The site addressed on bacterial fluoroacetyl-CoA thioesterase posed a problem of mixed chemistry. Its helices, strands and loops placed nonpolar side chains among hydroxyl groups and charges of both signs, so a binder had to cover hydrophobic surface without stranding polar groups away from water. All structures and binding effects described here were computational predictions rather than measurements.

The target sequence was: MKNKLQEGMFVEKRIQTTQEMAASRFHESSPRVLSTPSLITFVQTTCADLMAPFLEKGEMAVSTRIEMNHLASTPIGMTVTIKAEIIKIEDKRIYFKVEAFDEVEKIASGYNDMYIIDEERFERGIKRKLTGVKKNHSGY

The starting design, a 66-residue helical minibinder, was: DEKEFAEILELAEELIDNRGKMSKEEKEKEYMKIYIKADNLMENTDSQSIIMYLANILAFLKYIIQ

Structure prediction before any mutation:
Amino acid sequence: MKNKLQEGMFVEKRIQTTQEMAASRFHESSPRVLSTPSLITFVQTTCADLMAPFLEKGEMAVSTRIEMNHLASTPIGMTVTIKAEIIKIEDKRIYFKVEAFDEVEKIASGYNDMYIIDEERFERGIKRKLTGVKKNHSGY
Amino acid sequence: DEKEFAEILELAEELIDNRGKMSKEEKEKEYMKIYIKADNLMENTDSQSIIMYLANILAFLKYIIQ
């Protein structure tokens, strides 16, 4: 690790959309389009991947708040490009500005706030939530 | 939806615990199974906390199965 996370760092990631990323309604007679949850997942993973080389061993990044305007539908099979830039850093909180494009147009814009946490704590949190059903949903 | 959320968590825990005994192809297949269930629940819930938690789970799972 030679550098810290810095404002202005950015990443561009291309993601091939596949049938499992389609909106939940599955029907052979309808065009399949990228779901909003899949787009959210793409944004989160893109930002986390940018951060990963700068994290200490045993750390991970999680999203704590996502604001996204999903502006247009994307047929499954198209490539989606995610552009993400660090616009602010406050201790363990990393703020991203994000945009998404398909092969035709801009399809989303917004923000993703990331927080650096302990991996083992996150894993244990999954087990606790499974045991407790409907315990604290915030996880933070 | 609570039942679906619990199913997703159970599958995630199983993948986390068993990944060391799985081939890359087996891990990816199990991840996709979880992904589809999570995507469906996220589309059908009004809970922002569930949506965020599922997104973080999917990202974590993708990371650890690489």

Each design was made from, and compared with, the best one so far, termed the template. Residues belong to the binder unless identified as the target's.

Editing Lys62 to His was predicted to leave binding about the same. On the third helix, the lysine had lain near the like charge of target Lys13, whereas histidine rested against target Thr45. The exchange brought no evident advantage, and the starting design remained the template.

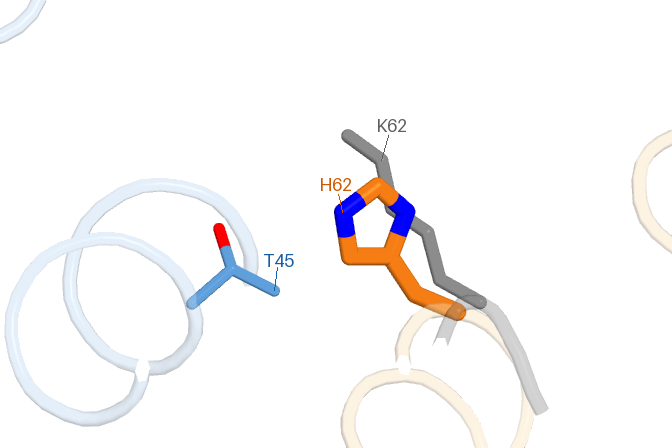
Lys62 to His is shown beside target Thr45, with the old side chain gray, the new one orange and the target residue blue. Only one of the repeated predictions is pictured each time, with dashes for its possible hydrogen bonds; the text follows the consensus of the predictions, so the two can differ.

The predicted effect of Ala55 to Lys was strongly unfavorable. This third-helix alanine had only grazed target Ile40 and Gln44, and the variant could not be placed reliably. There was probably too little room for a long, charged side chain.

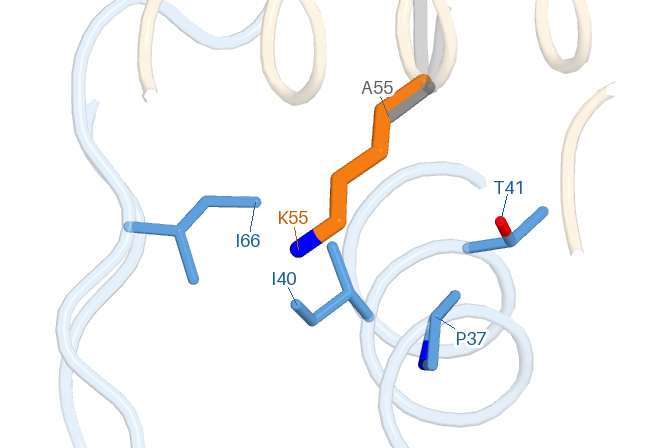
Ala55 to Lys is laid onto the template's pose, among target Pro37, Ile40, Thr41 and Ile66.

Evaluated next, the design with Asn56 to Leu and Ala59 to Thr was expected to bind more weakly than the template. On the third helix, Asn56 had hydrogen-bonded to target Gln44 and the backbone of target Ser63, while Ala59 lightly touched target Gln44 and Thr45. No dependable pose emerged. A leucine side chain cannot supply those bonds, a plausible cause, although the edits were not separated.

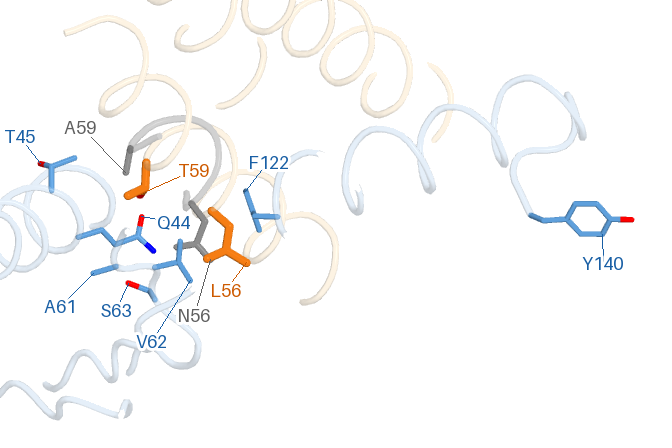
Asn56 to Leu and Ala59 to Thr appear with target Gln44, Thr45, Val62, Ser63 and Phe122.

Computationally, the binder carrying Glu10 to Phe and Asp39 to Lys bound far less favorably than the template, and its position was uncertain. Glu10, on the first helix, had contacted target Leu130, and Asp39, on the second, had hydrogen-bonded to target Ser35 and Ser38. Replacing a short acceptor with a long cation may have disrupted those bonds, but either edit could have been responsible.

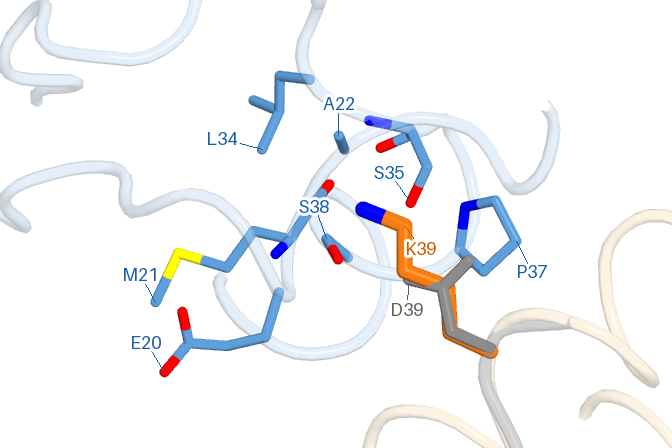
Asp39 to Lys is superimposed on the template's pose near target Ser35, Pro37 and Ser38.

For Met42 to Val, the predicted result was worse binding. The methionine had extended from the second helix to target Pro37, and the variant gave no trustworthy complex. Valine, being shorter and less suited to helices, perhaps failed to reach the proline ring.

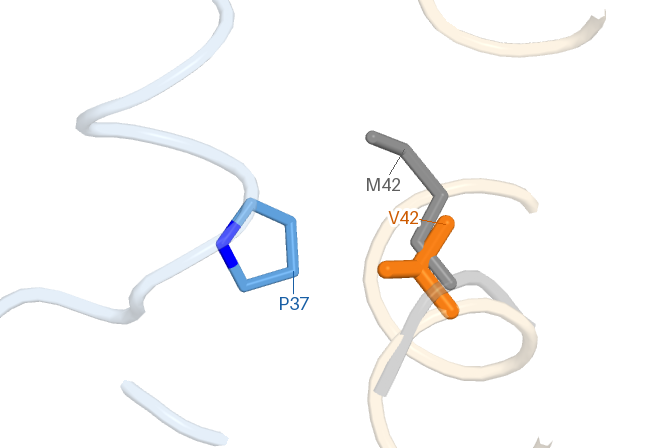
Met42 to Val is drawn opposite target Pro37.

The modelled effect of Ser49 to His was neutral. Neither residue held a steady target contact from this third-helix position, which presumably explained the tolerance. The edit was not retained.

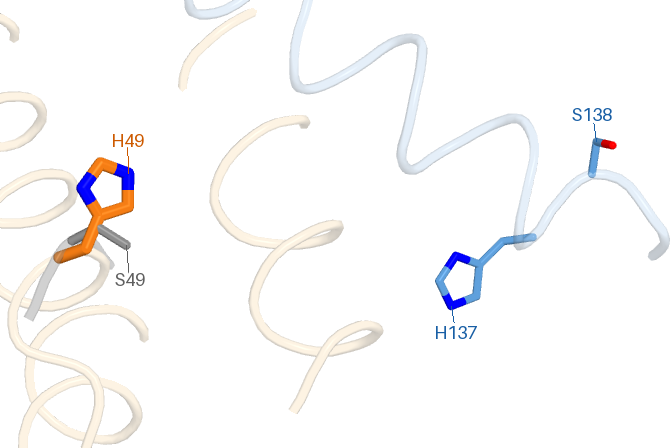
Ser49 to His is shown with target His137 and Ser138.

On evaluation, the design combining Ile36 to Thr with Phe60 to Tyr was predicted to bind about as strongly as the template. Threonine gave up a second-helix contact with target Glu20. On the third helix, tyrosine preserved the ring's contacts with target Met60, Glu119, Phe122 and Glu123 and added a hydrogen bond to the last. Gain and loss may have cancelled, or both may have been small; neither edit was kept.

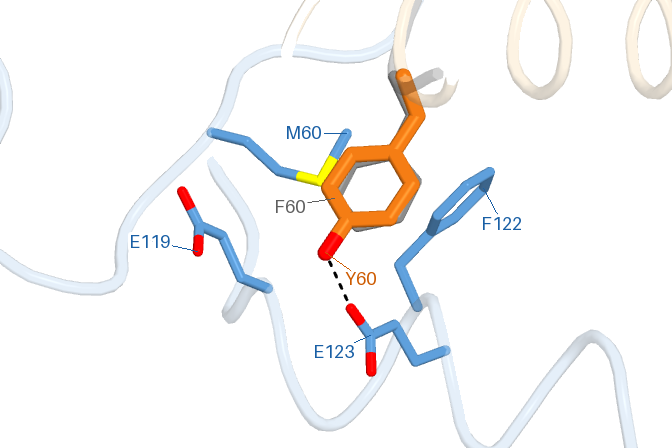
Phe60 to Tyr appears among target Met60, Glu119, Phe122 and Glu123.

Computationally, the design bearing Leu58 to Ser bound less favorably than the template. It lacked a reliable pose, yet this third-helix leucine had merely brushed target Thr41, so the contacts explained little. Leucine may instead have supported the binder's own fold.

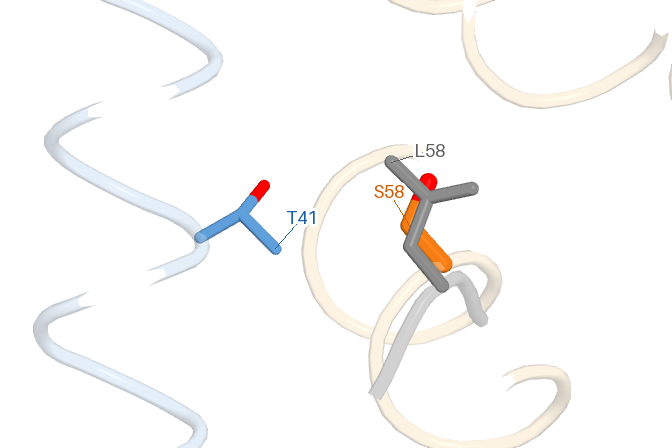
Leu58 to Ser is drawn beside target Thr41.

Editing Met52 to Ile was predicted to improve binding, and this design became the template. Both side chains reached from the third helix to the target strand at Ser63, Thr64, Arg65 and Ile66. Elsewhere, Asp39 gained contact with target Pro37, and Lys62 no longer lay close to target Lys13. Because the local partners were unchanged, the benefit may have come from a compact, less flexible hydrophobic group fitting the same surface.

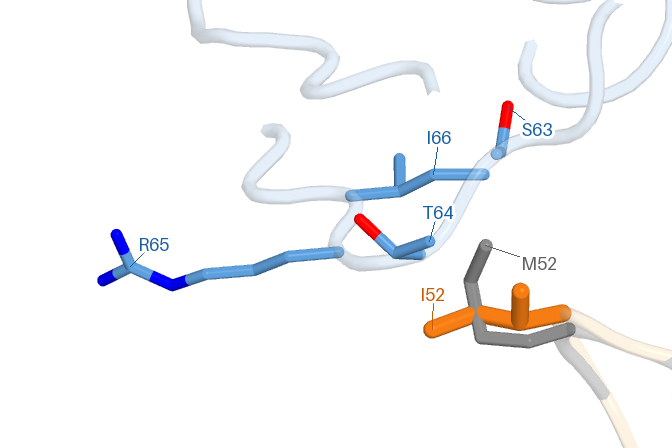
Met52 to Ile is shown against target Ser63, Thr64, Arg65 and Ile66.

Glu43 to Asn had an unfavorable computed effect. From the second helix, glutamate had touched target Ala23 and Pro37 and hydrogen-bonded to both the backbone and side chain of target Ser24. Asparagine kept only the proline contact, suggesting that the shorter, neutral residue surrendered these bonds without compensation.

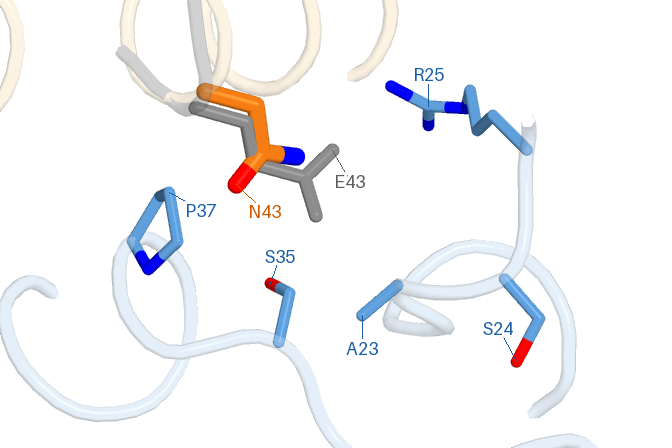
Glu43 to Asn appears with target Ala23, Ser24 and Pro37.

When Ile52 to Arg was evaluated, predicted binding was weaker than the template's. Arginine hydrogen-bonded to the backbone of target Thr64, and Tyr63 gained a bond to target Glu119, but contact with target Arg65 disappeared. Placing a flexible cation near another arginine may have cost more than the new bonds returned.

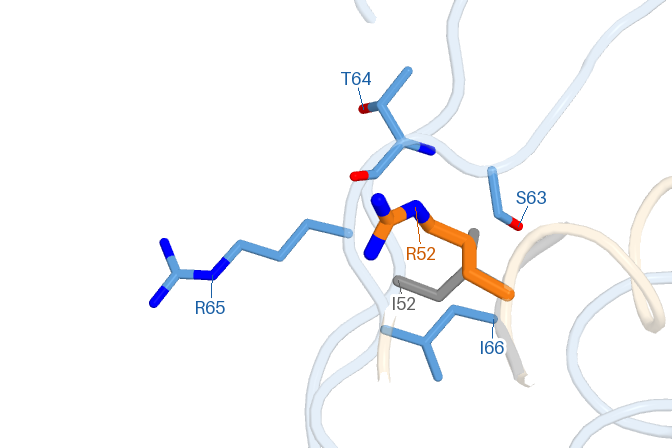
Ile52 to Arg is drawn along target Ser63, Thr64, Arg65 and Ile66.

As modelled, the binder with Tyr35 to Leu and Ile52 to Leu bound much less favorably than the template and had no well-defined placement. Tyr35, on the second helix, had lain against target Met21 and hydrogen-bonded to target Ser38. Leucine lacks both the ring and the hydroxyl, but altered branching at position 52 could also have spoiled the fit to the target strand.

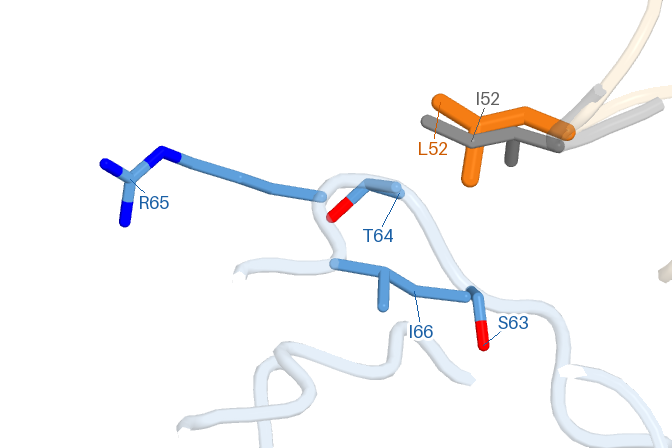
Ile52 to Leu is shown beside target Ser63, Thr64, Arg65 and Ile66.

For Ala59 to Leu, the expected outcome was far better binding, and the edit joined Ile52 in the template. Where alanine had scarcely reached target Gln44 and Thr45, leucine settled against target Thr45 and Ala48. Phe60 also gained contact with target Ile126, although Ile52 and Asn56 lost packing against target Thr64 and Ser63, respectively. The larger, helix-compatible side chain probably filled space that alanine had left vacant.

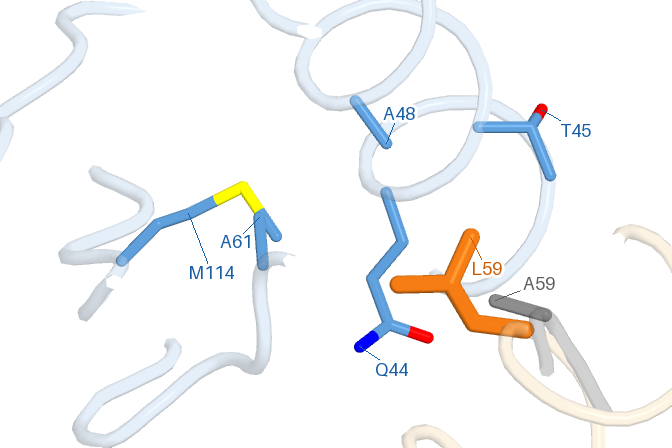
Ala59 to Leu appears among target Gln44, Thr45, Ala48, Ala61 and Met114.

The joint effect of Asp39 to Met and Leu58 to Asn was predicted to be unfavorable. Methionine touched target Pro37 and Ser38 but lacked aspartate's bonds to the serines, and Asn58 made no persistent target contact. Met32 also lost target Glu20, while Tyr35 lost target Met21 and Ser38. The second helix thus appeared to loosen its hold, though neither edit could be blamed alone.

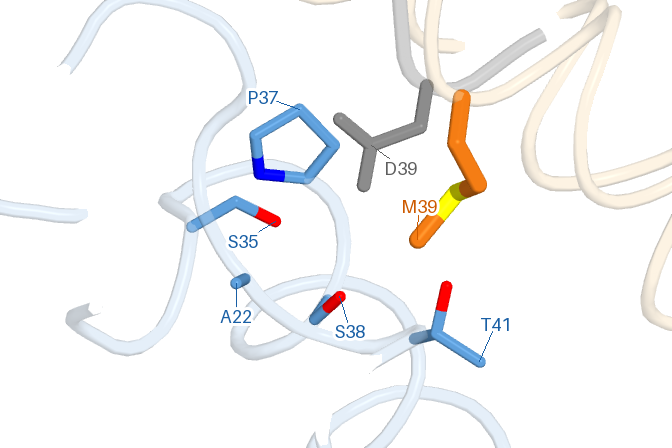
Asp39 to Met is drawn near target Ser35, Pro37 and Ser38.

Evaluated as a pair, Glu43 to Thr and Phe60 to Arg gave a design expected to bind more strongly than the template, and both were carried forward. Threonine forfeited the bonds to target Ser24 and only skimmed target Pro37. Arginine still lay against target Met60 and Phe122 while forming salt bridges with target Glu119 and Glu123. In addition, Arg19 paired with target Glu123, Leu9 reached target Ile126, and Tyr63 bonded to the backbone of target Asp49. Matching the acidic patch plausibly outweighed the loss at position 43, but neither edit was tested alone.

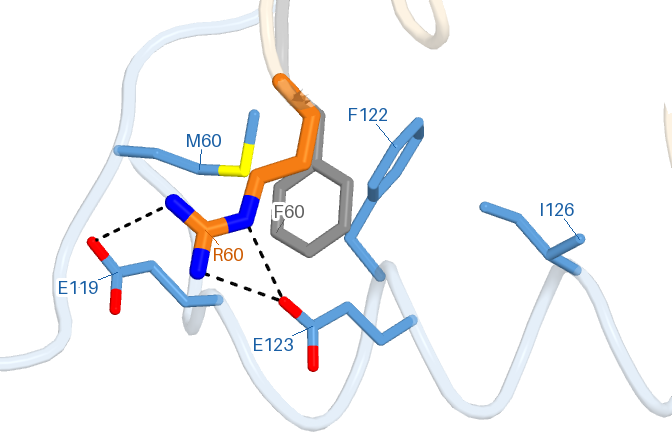
Phe60 to Arg is shown with target Met60, Glu119, Phe122, Glu123 and Ile126.

Computationally, the design carrying Tyr53 to Phe bound comparably to the template and was not adopted. The third-helix ring stayed against target Lys129 and also met target Ile126, which suggested that the hydroxyl contributed little.

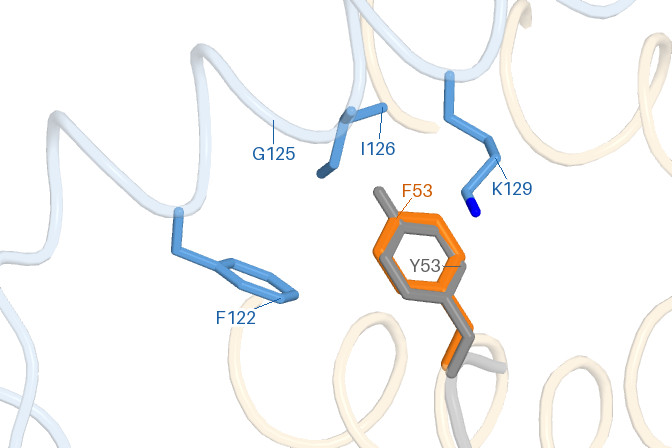
Tyr53 to Phe appears beside target Phe122, Gly125, Ile126 and Lys129.

Editing Phe5 to Tyr was predicted to make binding much worse. Phenylalanine, on the first helix, had rested on target Lys129 and Val133, whereas tyrosine kept only a glancing contact with the lysine. Tyr53 gained contacts with target Phe122 and Ile126, but Tyr63 lost target Ala48. The added hydroxyl may have been too bulky or too polar for this position.

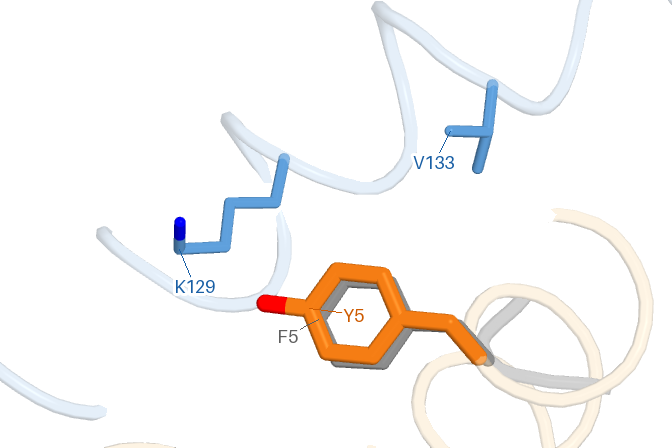
Phe5 to Tyr is drawn with target Lys129 and Val133.

The computed effect of Ile64 to His was unfavorable. This third-helix isoleucine had hardly touched target Glu123, and histidine added a hydrogen bond to target Glu119. However, the salt bridges from Glu10 to target Lys134 and from Arg19 to target Glu123 were lost, and that target glutamate lost contact with Ile16 and lay near the like-charged Glu13. One local gain apparently came at the expense of the first helix.

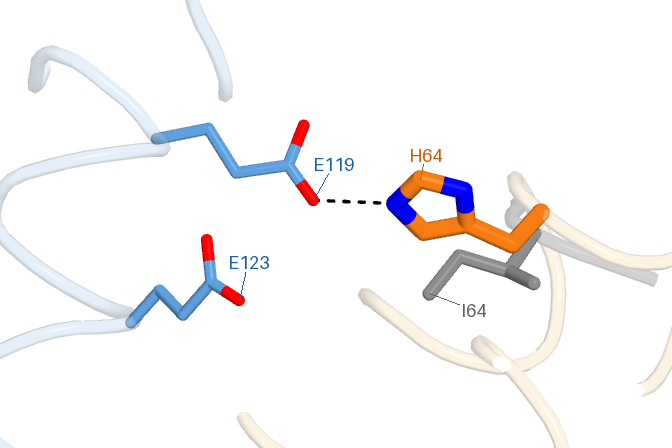
Ile64 to His is shown near target Glu119 and Glu123.

The best design combined Glu43 to Thr, Met52 to Ile, Ala59 to Leu and Phe60 to Arg. It was predicted to bind far better than the starting design, with a confidently modelled interface.

Its sequence was: DEKEFAEILELAEELIDNRGKMSKEEKEKEYMKIYIKADNLMTNTDSQSIIIYLANILLRLKYIIQ

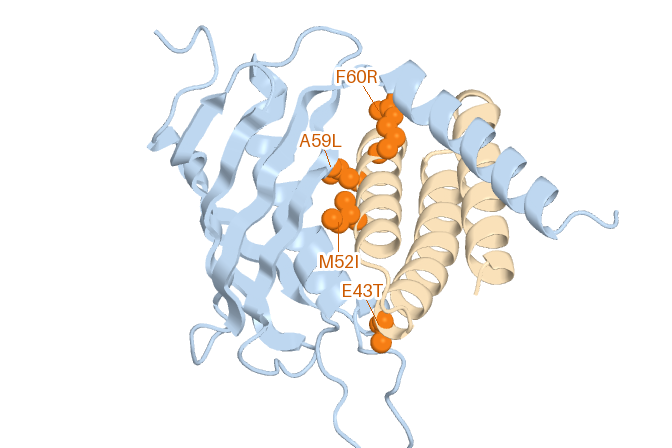
The whole final complex is shown with the target pale blue, the binder pale orange and the side chains that differ from the start as orange spheres.

Overall, the predictions favored fitted hydrophobic side chains: Phe5 against target Lys129 and Val133, Met42 on target Pro37, Ile52 along the target strand and especially Leu59 against target Thr45 and Ala48. They favored arginine at position 60, facing target Glu119 and Glu123, at least alongside Thr43. They also supported keeping the hydrogen bonds from Tyr35 and Asp39 to the target serines and from Asn56 to target Gln44 and Ser63, although that evidence came from paired edits. Positions 49, 53 and 62 tolerated the replacements tried. The predictions argued against long cations at 52 and 55, a ring hydroxyl at 5, and polar replacements for Leu58 or Ile64, and they did not reward a new hydrogen bond when existing packing or salt bridges were lost with it.